Substitutions in an antibody Fv modelled against a Streptomyces oxidoreductase

The starting design was a 232-residue antibody Fv, modelled against a largely helical surface of a Streptomyces oxidoreductase, possibly a single domain of the enzyme.

Target sequence: MDDETFPADGDDWPIPPAWMWGCEGCVELYSTMKSLAAEPPPPPGAAEPAEGAGSAQVRLARHIAAEHRAELPAYAGSCTRCVDYQTRTARDRAMGRSTLTTEQLGRQHRARHAFVPHSTVHLL

Starting design: VH: QVQLVESGGGVVQPGRSLRLSCAASGFSISDAWNHWVRQAPGKGLEWVAVIGLEDSVKSYIESVKGRFTISRDNSKNTLYLQMNSLRVEDTAVYYCALKDFAGPDFEENWGQGTLVTVSS VL: DVVMTQSPLSLAVTLGQPASISCRSTQSLQDSDGRTRLNWFQQRPGQSPRRLIYKASNRDSGVPDRFSGSESGTDFTLKISRVEAEDVGLYYCMQNLQLERTFGQGTKVEIK

Backbone model:
Amino acid sequence: MDDETFPADGDDWPIPPAWMWGCEGCVELYSTMKSLAAEPPPPPGAAEPAEGAGSAQVRLARHIAAEHRAELPAYAGSCTRCVDYQTRTARDRAMGRSTLTTEQLGRQHRARHAFVPHSTVHLL
Amino acid sequence: QVQLVESGGGVVQPGRSLRLSCAASGFSISDAWNHWVRQAPGKGLEWVAVIGLEDSVKSYIESVKGRFTISRDNSKNTLYLQMNSLRVEDTAVYYCALKDFAGPDFEENWGQGTLVTVSS
Amino acid sequence: DVVMTQSPLSLAVTLGQPASISCRSTQSLQDSDGRTRLNWFQQRPGQSPRRLIYKASNRDSGVPDRFSGSESGTDFTLKISRVEAEDVGLYYCMQNLQLERTFGQGTKVEIK
């Protein structure tokens, strides 16, 4: 999925919770994301980097959702994307449809609340 | 230049204590996972303990739990291992091994080791 | 409880010939990001260990390209394409999937 709205270096990044720092996979992906977000744009004609900050952000969200499910932040009523996932999941359940995909994507979004600035998390 | 120097090893009797130090230069231990790994004479490597980027993140191999305490002092850039109630089977060369998350490729650096001998 | 088992435990190789060291884990070492948490270390005589390979197949900085790592399921292999005199020593696999790292028993590589 698209990572084009990833926040710029110097935004109000949250302090990650302690359980992220006890996971080597989390630390590696977070460090990669922060390092790439701090880099200036490459010069014209330079080779594109193998990974952008937005790609690392997506990978971290997926990792947290898969490996730290019990630690996921709750859905926030103040986040429009959180509300959208909750609404869609509730509607699908009420209609007898599978909720598996929406719940999986919702978990990935919840993960972003742990490490993406509040000012931009609703866009992701 | 990255350098790790262990110290504090020596010969002690069973039941006594030692404190090992690992002084780091050329990078910050606060950006690293800090491990102690030991190697008994003529034997393989055995992981002993880790302290993560948060001091509350600690883990130990079962045989040393309750006897060893890993800690660090970020202002001195030094990792410690307090070893209490030492046993003969704790005899080994002790290495500090640090994985740095601030640099590219998450480099792993090892010290030269310090020998701990526990004998009567 | 991830156990790492190496074979052989001792290997005598003629200079210039290939060497292969196997390591098996009791469970998958692949994390949810699809990266394999398997490392290879070299310990030359009288020296401390040095990481050669991380994430199963990536060479660390300054490691000669004659060293390569591969995986198949829970089986891992370190290959040295042409053994040189400086390659004498102990080799260890190590998993870092969990907070507790575990090493294989080690493989001693010698020149015939």

All structures were predicted, and every binding outcome was inferred from them without measurement. Numbering runs sequentially along each chain; binder residues are marked heavy or light, and unmarked residues belong to the target.

Heavy CDR-H1 and CDR-H2 lay over Trp21 to Val27, while CDR-H3 followed the helix from Glu24 to Ser31. Light CDR-L1 reached Leu29 and a second helix bearing Arg59, His63 and Glu67. Each mutant was built from and compared with the best design so far, termed the working design.

The first mutant was light p.Asp33Tyr + p.Arg35Thr + p.Arg37Leu. Light Asp33 had touched Leu29 and paired with Arg59, light Arg35 had lain near the like-charged Arg59, and light Arg37 had formed a salt bridge with Glu28. Predicted affinity fell sharply, and no reliable binding arrangement emerged. The loss of charge pairing probably outweighed any relief of repulsion.

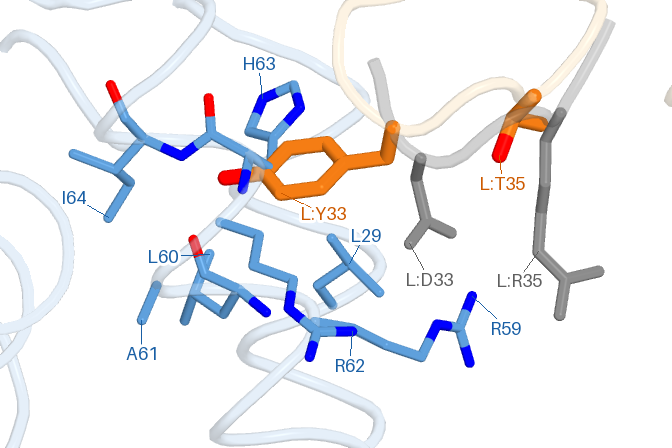
Light p.Asp33Tyr + p.Arg35Thr overlaid on the earlier pose near Leu29 and Arg59, with old side chains gray, new ones orange and target residues blue. Dashes in these pictures mark polar contacts in a single prediction; the description keeps to bonds found in a majority of the models.

Heavy p.Phe101Leu + light p.Arg101Ser replaced a ring resting on Glu24, Val27 and Glu28 and an arginine that grazed Glu24. This mutant was a far poorer predicted binder and could not be placed with confidence. Leucine may have covered the helix less well, although either substitution could have been responsible.

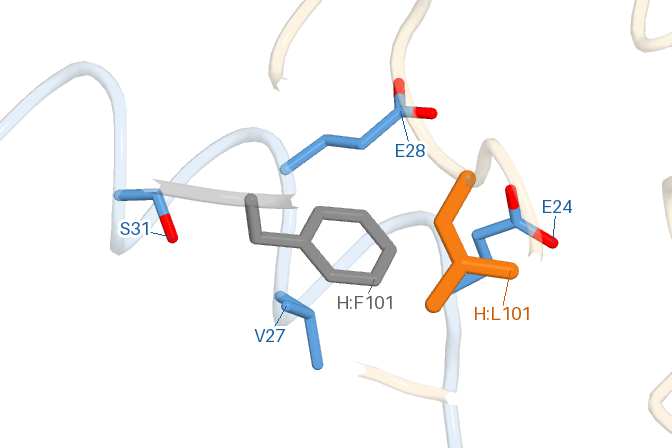
Heavy p.Phe101Leu overlaid on the earlier pose beside Glu24, Val27 and Glu28.

Light p.Ser32Thr + p.Asp33Ser altered a serine hydrogen-bonded to His63 and Glu67, together with the aspartate facing Leu29 and Arg59. The pair was computed to be strongly unfavorable, leaving the complex ill defined. Removing the negative charge opposite Arg59, or adding a branch at light position 32, may have loosened the loop's hold.

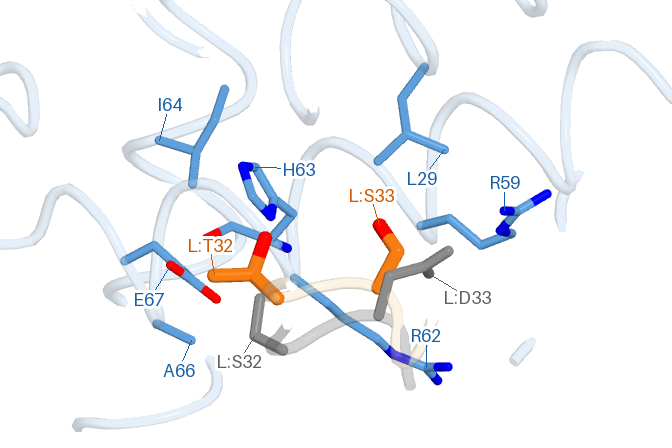
Light p.Ser32Thr + p.Asp33Ser overlaid on the earlier pose near Arg59, His63 and Glu67.

In heavy p.Lys99Tyr + p.Phe101Tyr, the original lysine had formed salt bridges with Glu24 and Glu28, and the phenylalanine had covered the same stretch of helix. Predicted affinity fell steeply, with no dependable model of the interface. Tyrosine lacks the charge to complement these glutamates, a plausible cause that was not tested separately.

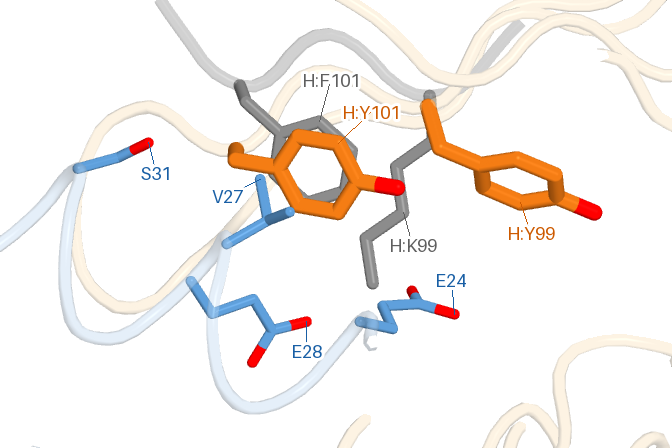
Heavy p.Lys99Tyr + p.Phe101Tyr overlaid on the earlier pose beside Glu24, Val27 and Glu28.

Heavy p.Trp33Met + p.Glu54Leu exchanged a tryptophan lying over Gly22, Cys23 and Glu24 and a glutamate lying against Trp21. The mutant was a better predicted binder and became the working design. Heavy Met33 touched only Glu24, while heavy Leu54 met both Trp21 and Ala18. Heavy Lys99 stopped packing against Glu24 but kept its salt bridges. Leucine probably suited the nonpolar patch better than a carboxylate, though the methionine may also have contributed.

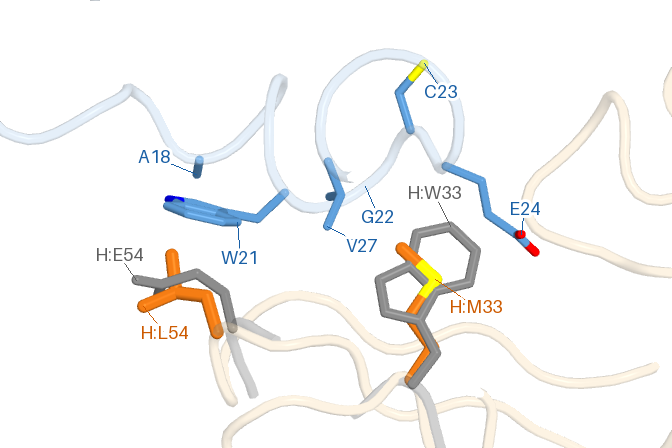
Heavy p.Trp33Met + p.Glu54Leu near Ala18, Trp21 and Glu24.

Heavy p.Lys99His + light p.Ser32Leu + p.Asp33Leu replaced, respectively, the partners of Glu24 and Glu28, of His63 and Glu67, and of Arg59. The result was a much poorer predicted binder with an uncertain position on the target. Histidine is mostly neutral and leucine has no side-chain hydrogen-bonding group, so polar pairing was probably lost on both helices.

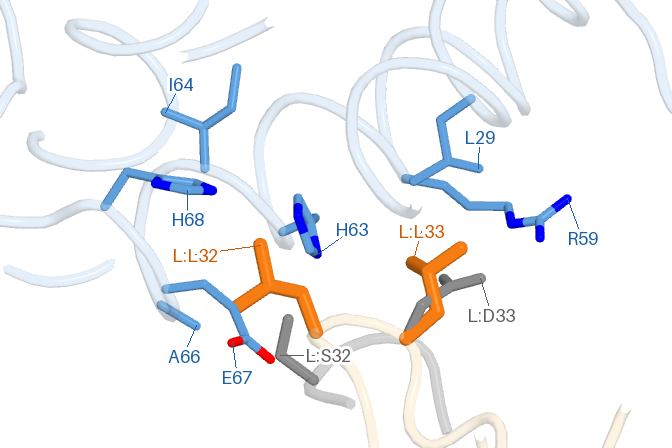
Light p.Ser32Leu + p.Asp33Leu overlaid on the earlier pose near Arg59, His63 and Glu67.

Heavy p.Phe101Glu + light p.Asp33Lys changed the ring over Glu24, Val27 and Glu28 and the aspartate paired with Arg59. Predicted affinity fell by a wide margin, and no credible pose was found. Each new side chain would have faced a charge of its own sign, making repulsion a likely contributor.

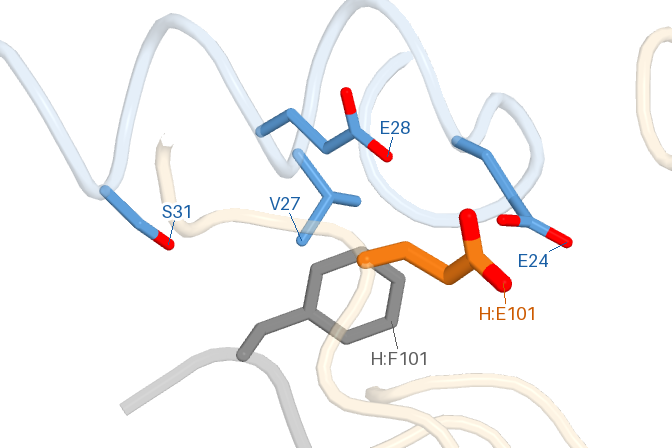
Heavy p.Phe101Glu overlaid on the earlier pose beside Glu24, Val27 and Glu28.

Heavy p.Phe106Tyr added a hydroxyl to a CDR-H3 ring that rested on Glu28. The substitution was computed to be highly unfavorable. The tyrosine still touched Glu28 and heavy Lys99 regained its packing against Glu24, but light Ser32 lost a hydrogen bond to Glu67. These modest shifts did not explain so large an effect.

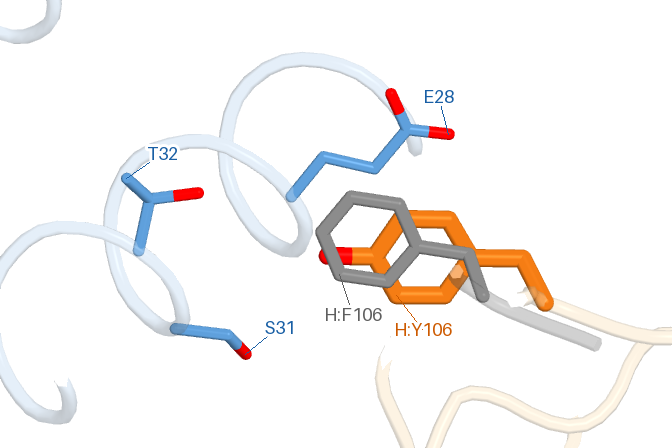
Heavy p.Phe106Tyr beside Glu28, Ser31 and Thr32.

Heavy p.Phe101Lys put a positive charge in place of the ring covering Glu24, Val27 and Glu28. It gave a far poorer predicted binder that lacked a well-defined pose. Since even a complementary charge failed here, the site seemed to need phenylalanine's flat, nonpolar surface, consistent with the earlier mutants carrying leucine, tyrosine or glutamate.

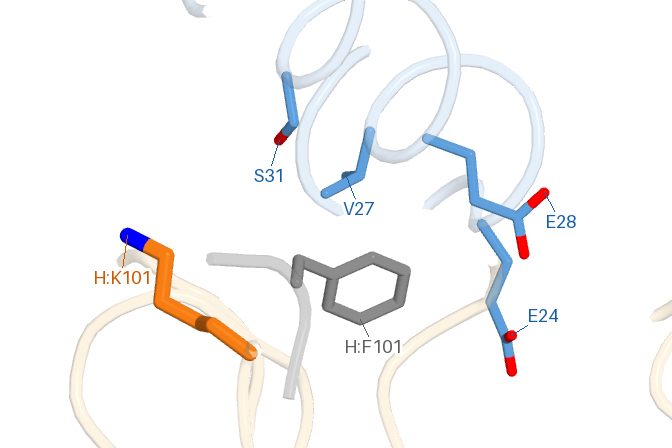
Heavy p.Phe101Lys overlaid on the earlier pose beside Glu24, Val27 and Glu28.

Heavy p.Leu53Glu altered a CDR-H2 side chain nestled against Trp21 and Val27. Predicted affinity fell heavily, and the interface could not be modelled reliably. Burying a carboxylate against these hydrophobic residues would probably have cost hydration without supplying a partner charge.

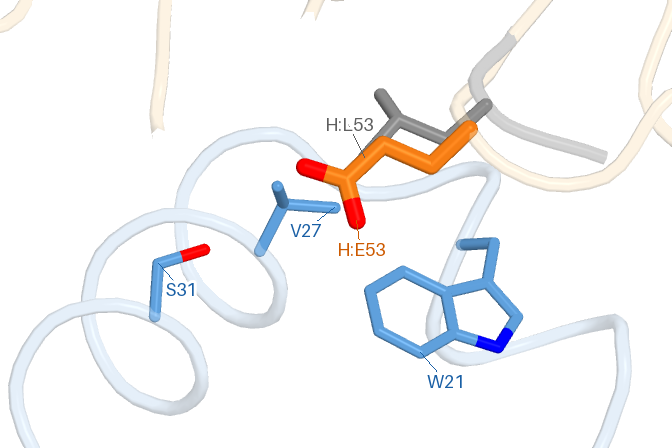
Heavy p.Leu53Glu near Trp21, Val27 and Ser31.

Heavy p.Gly52Met introduced a side chain where glycine had made no consistent target contact. Predicted affinity rose, and the substitution joined the working design. The methionine lay across Gly22, Cys23 and Glu24, heavy Leu53 and Leu54 gained main-chain hydrogen bonds with Trp21, and heavy Val57 met Gly22. It apparently filled a gap and seated CDR-H2 more closely, outweighing contacts lost by light Ser32, Asn96 and Leu99.

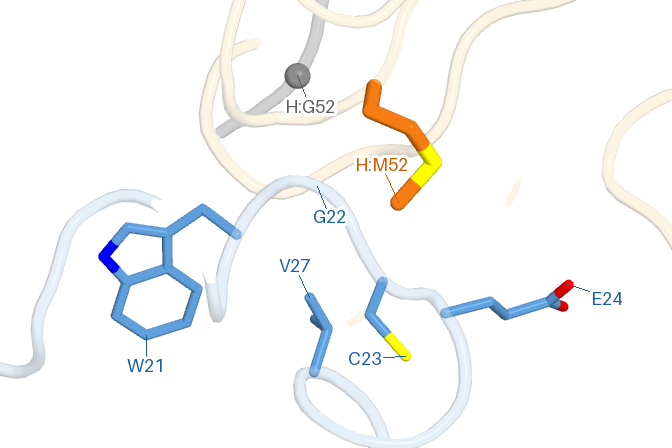
Heavy p.Gly52Met beside Gly22, Cys23 and Glu24.

Heavy p.Phe106His + light p.Asp31Ser + p.Arg35Tyr changed a ring touching Glu28 and Ser31, an aspartate without a stable contact, and the arginine near Arg59. The combination was computed to be favorable and was carried forward whole. Heavy His106 kept the packing and hydrogen-bonded to Ser31, as did the backbone of heavy Phe101, which drew away from Glu24. Light Tyr35 lay against Leu29 and Arg59, hydrogen-bonding to the latter, while light Ser31 only brushed His63. Light Asp33 traded its salt bridge for a backbone hydrogen bond to Arg59, and light Ser32 lost its bond to His63. Relief of repulsion and the new polar contacts were plausible, but inseparable, contributions.

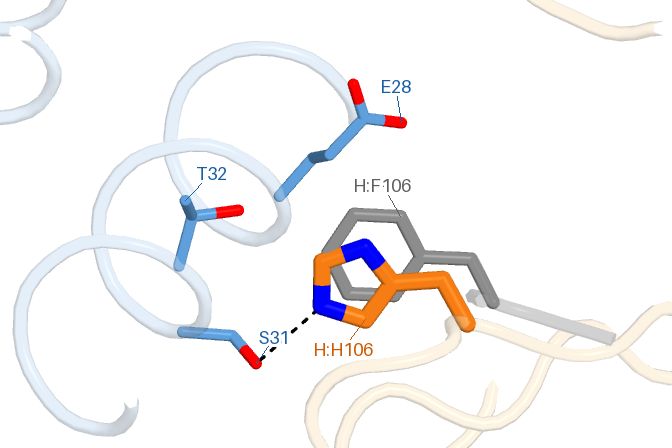
Heavy p.Phe106His beside Glu28, Ser31 and Thr32.

Heavy p.Leu53Val + light p.Tyr35Asn + p.Arg101Lys shortened the leucine against Trp21 and Val27, the tyrosine against Leu29 and Arg59, and an arginine by then paired with Glu24. This was a much poorer predicted binder. The lysine kept the salt bridge and the valine kept its packing, but the main-chain bond from heavy position 53 to Trp21 disappeared, and the asparagine scarcely reached Arg59. Heavy Phe101 and His106 also lost their bonds to Ser31, the histidine turning to Thr32. The smaller side chains may have filled their sites inadequately.

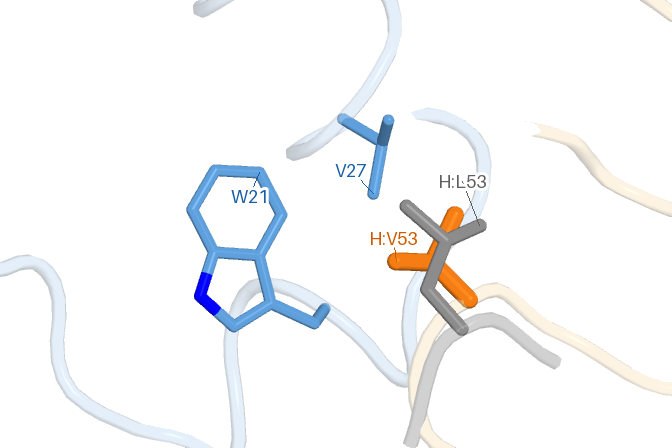
Heavy p.Leu53Val beside Trp21 and Val27.

Light p.Ser32His enlarged a residue that touched and hydrogen-bonded to Glu67. Predicted affinity was essentially unchanged, and the working design retained serine. Histidine preserved a bond to Glu67 and packed against Ala66, suggesting that the site could accommodate a larger polar group without benefiting from it.

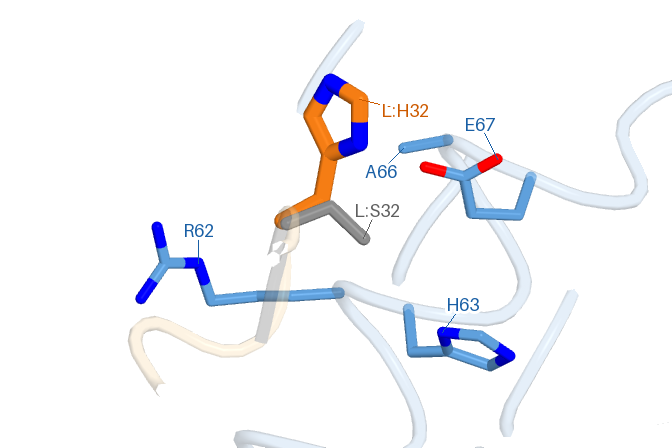
Light p.Ser32His near His63, Ala66 and Glu67.

Heavy p.Val57Ile + light p.Tyr35Thr changed the valine on Gly22 and the tyrosine engaging Leu29 and Arg59. The pair was computed to be strongly unfavorable. Isoleucine maintained the Gly22 contact, whereas threonine hardly met Arg59. Light Asp33 recovered its salt bridge but lost its packing and backbone bond to Arg59, and light Ser32 bonded to His63 again. Loss of the tyrosine ring seemed the likelier cause, though it was not isolated.

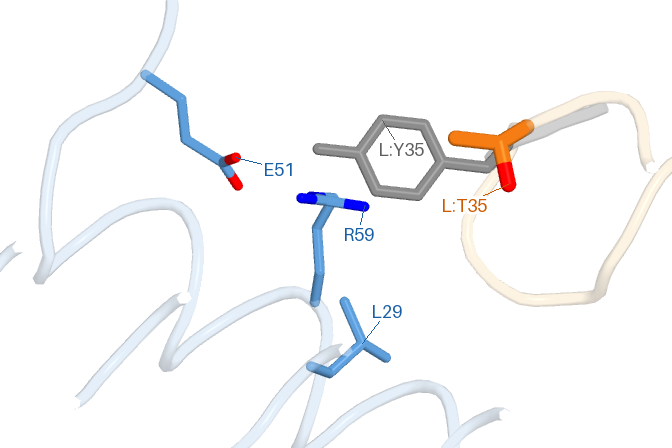
Light p.Tyr35Thr near Leu29, Glu51 and Arg59.

The best design overall therefore carried heavy p.Trp33Met + p.Gly52Met + p.Glu54Leu + p.Phe106His and light p.Asp31Ser + p.Arg35Tyr. It was a far better predicted binder than the starting design, with a confidently modelled interface.

Final design: VH: QVQLVESGGGVVQPGRSLRLSCAASGFSISDAMNHWVRQAPGKGLEWVAVIMLLDSVKSYIESVKGRFTISRDNSKNTLYLQMNSLRVEDTAVYYCALKDFAGPDHEENWGQGTLVTVSS VL: DVVMTQSPLSLAVTLGQPASISCRSTQSLQSSDGYTRLNWFQQRPGQSPRRLIYKASNRDSGVPDRFSGSESGTDFTLKISRVEAEDVGLYYCMQNLQLERTFGQGTKVEIK

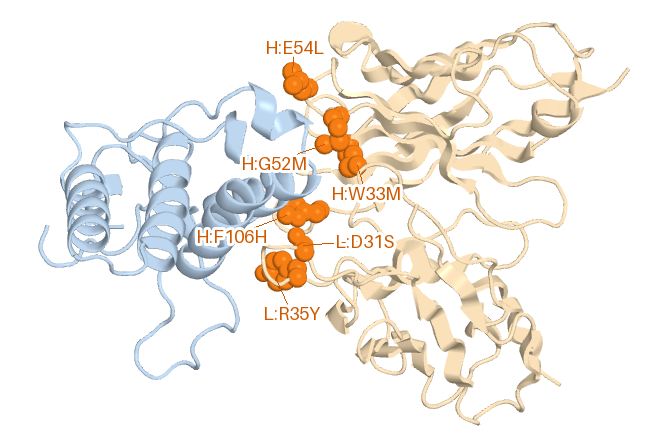
The final complex, with the target pale blue, the binder pale orange and side chains differing from the start as orange spheres.

Taken together, the predictions favored hydrophobic side chains over the target's Ala18 to Val27 region: methionine at heavy 52, leucine at heavy 53 and, with less certainty, leucine at heavy 54 alongside methionine at heavy 33. On the adjoining helix they favored phenylalanine at heavy 101 and a compact ring at heavy 106, where histidine could bond to Ser31. Glu24 and Glu28 were met by positive charges from heavy Lys99 and light Arg37, Lys55 and Arg101. Around Leu29 and Arg59, the preferred arrangement combined light Asp33 with light Tyr35, while serine or histidine at light 32 served Glu67 about equally.

The clearest substitutions to avoid, each computed to be unfavorable alone, were glutamate at heavy 53, lysine at heavy 101 and tyrosine at heavy 106. Evidence from combined substitutions also argued against removing the charge at heavy 99 or light 33, and against a short side chain at light 35.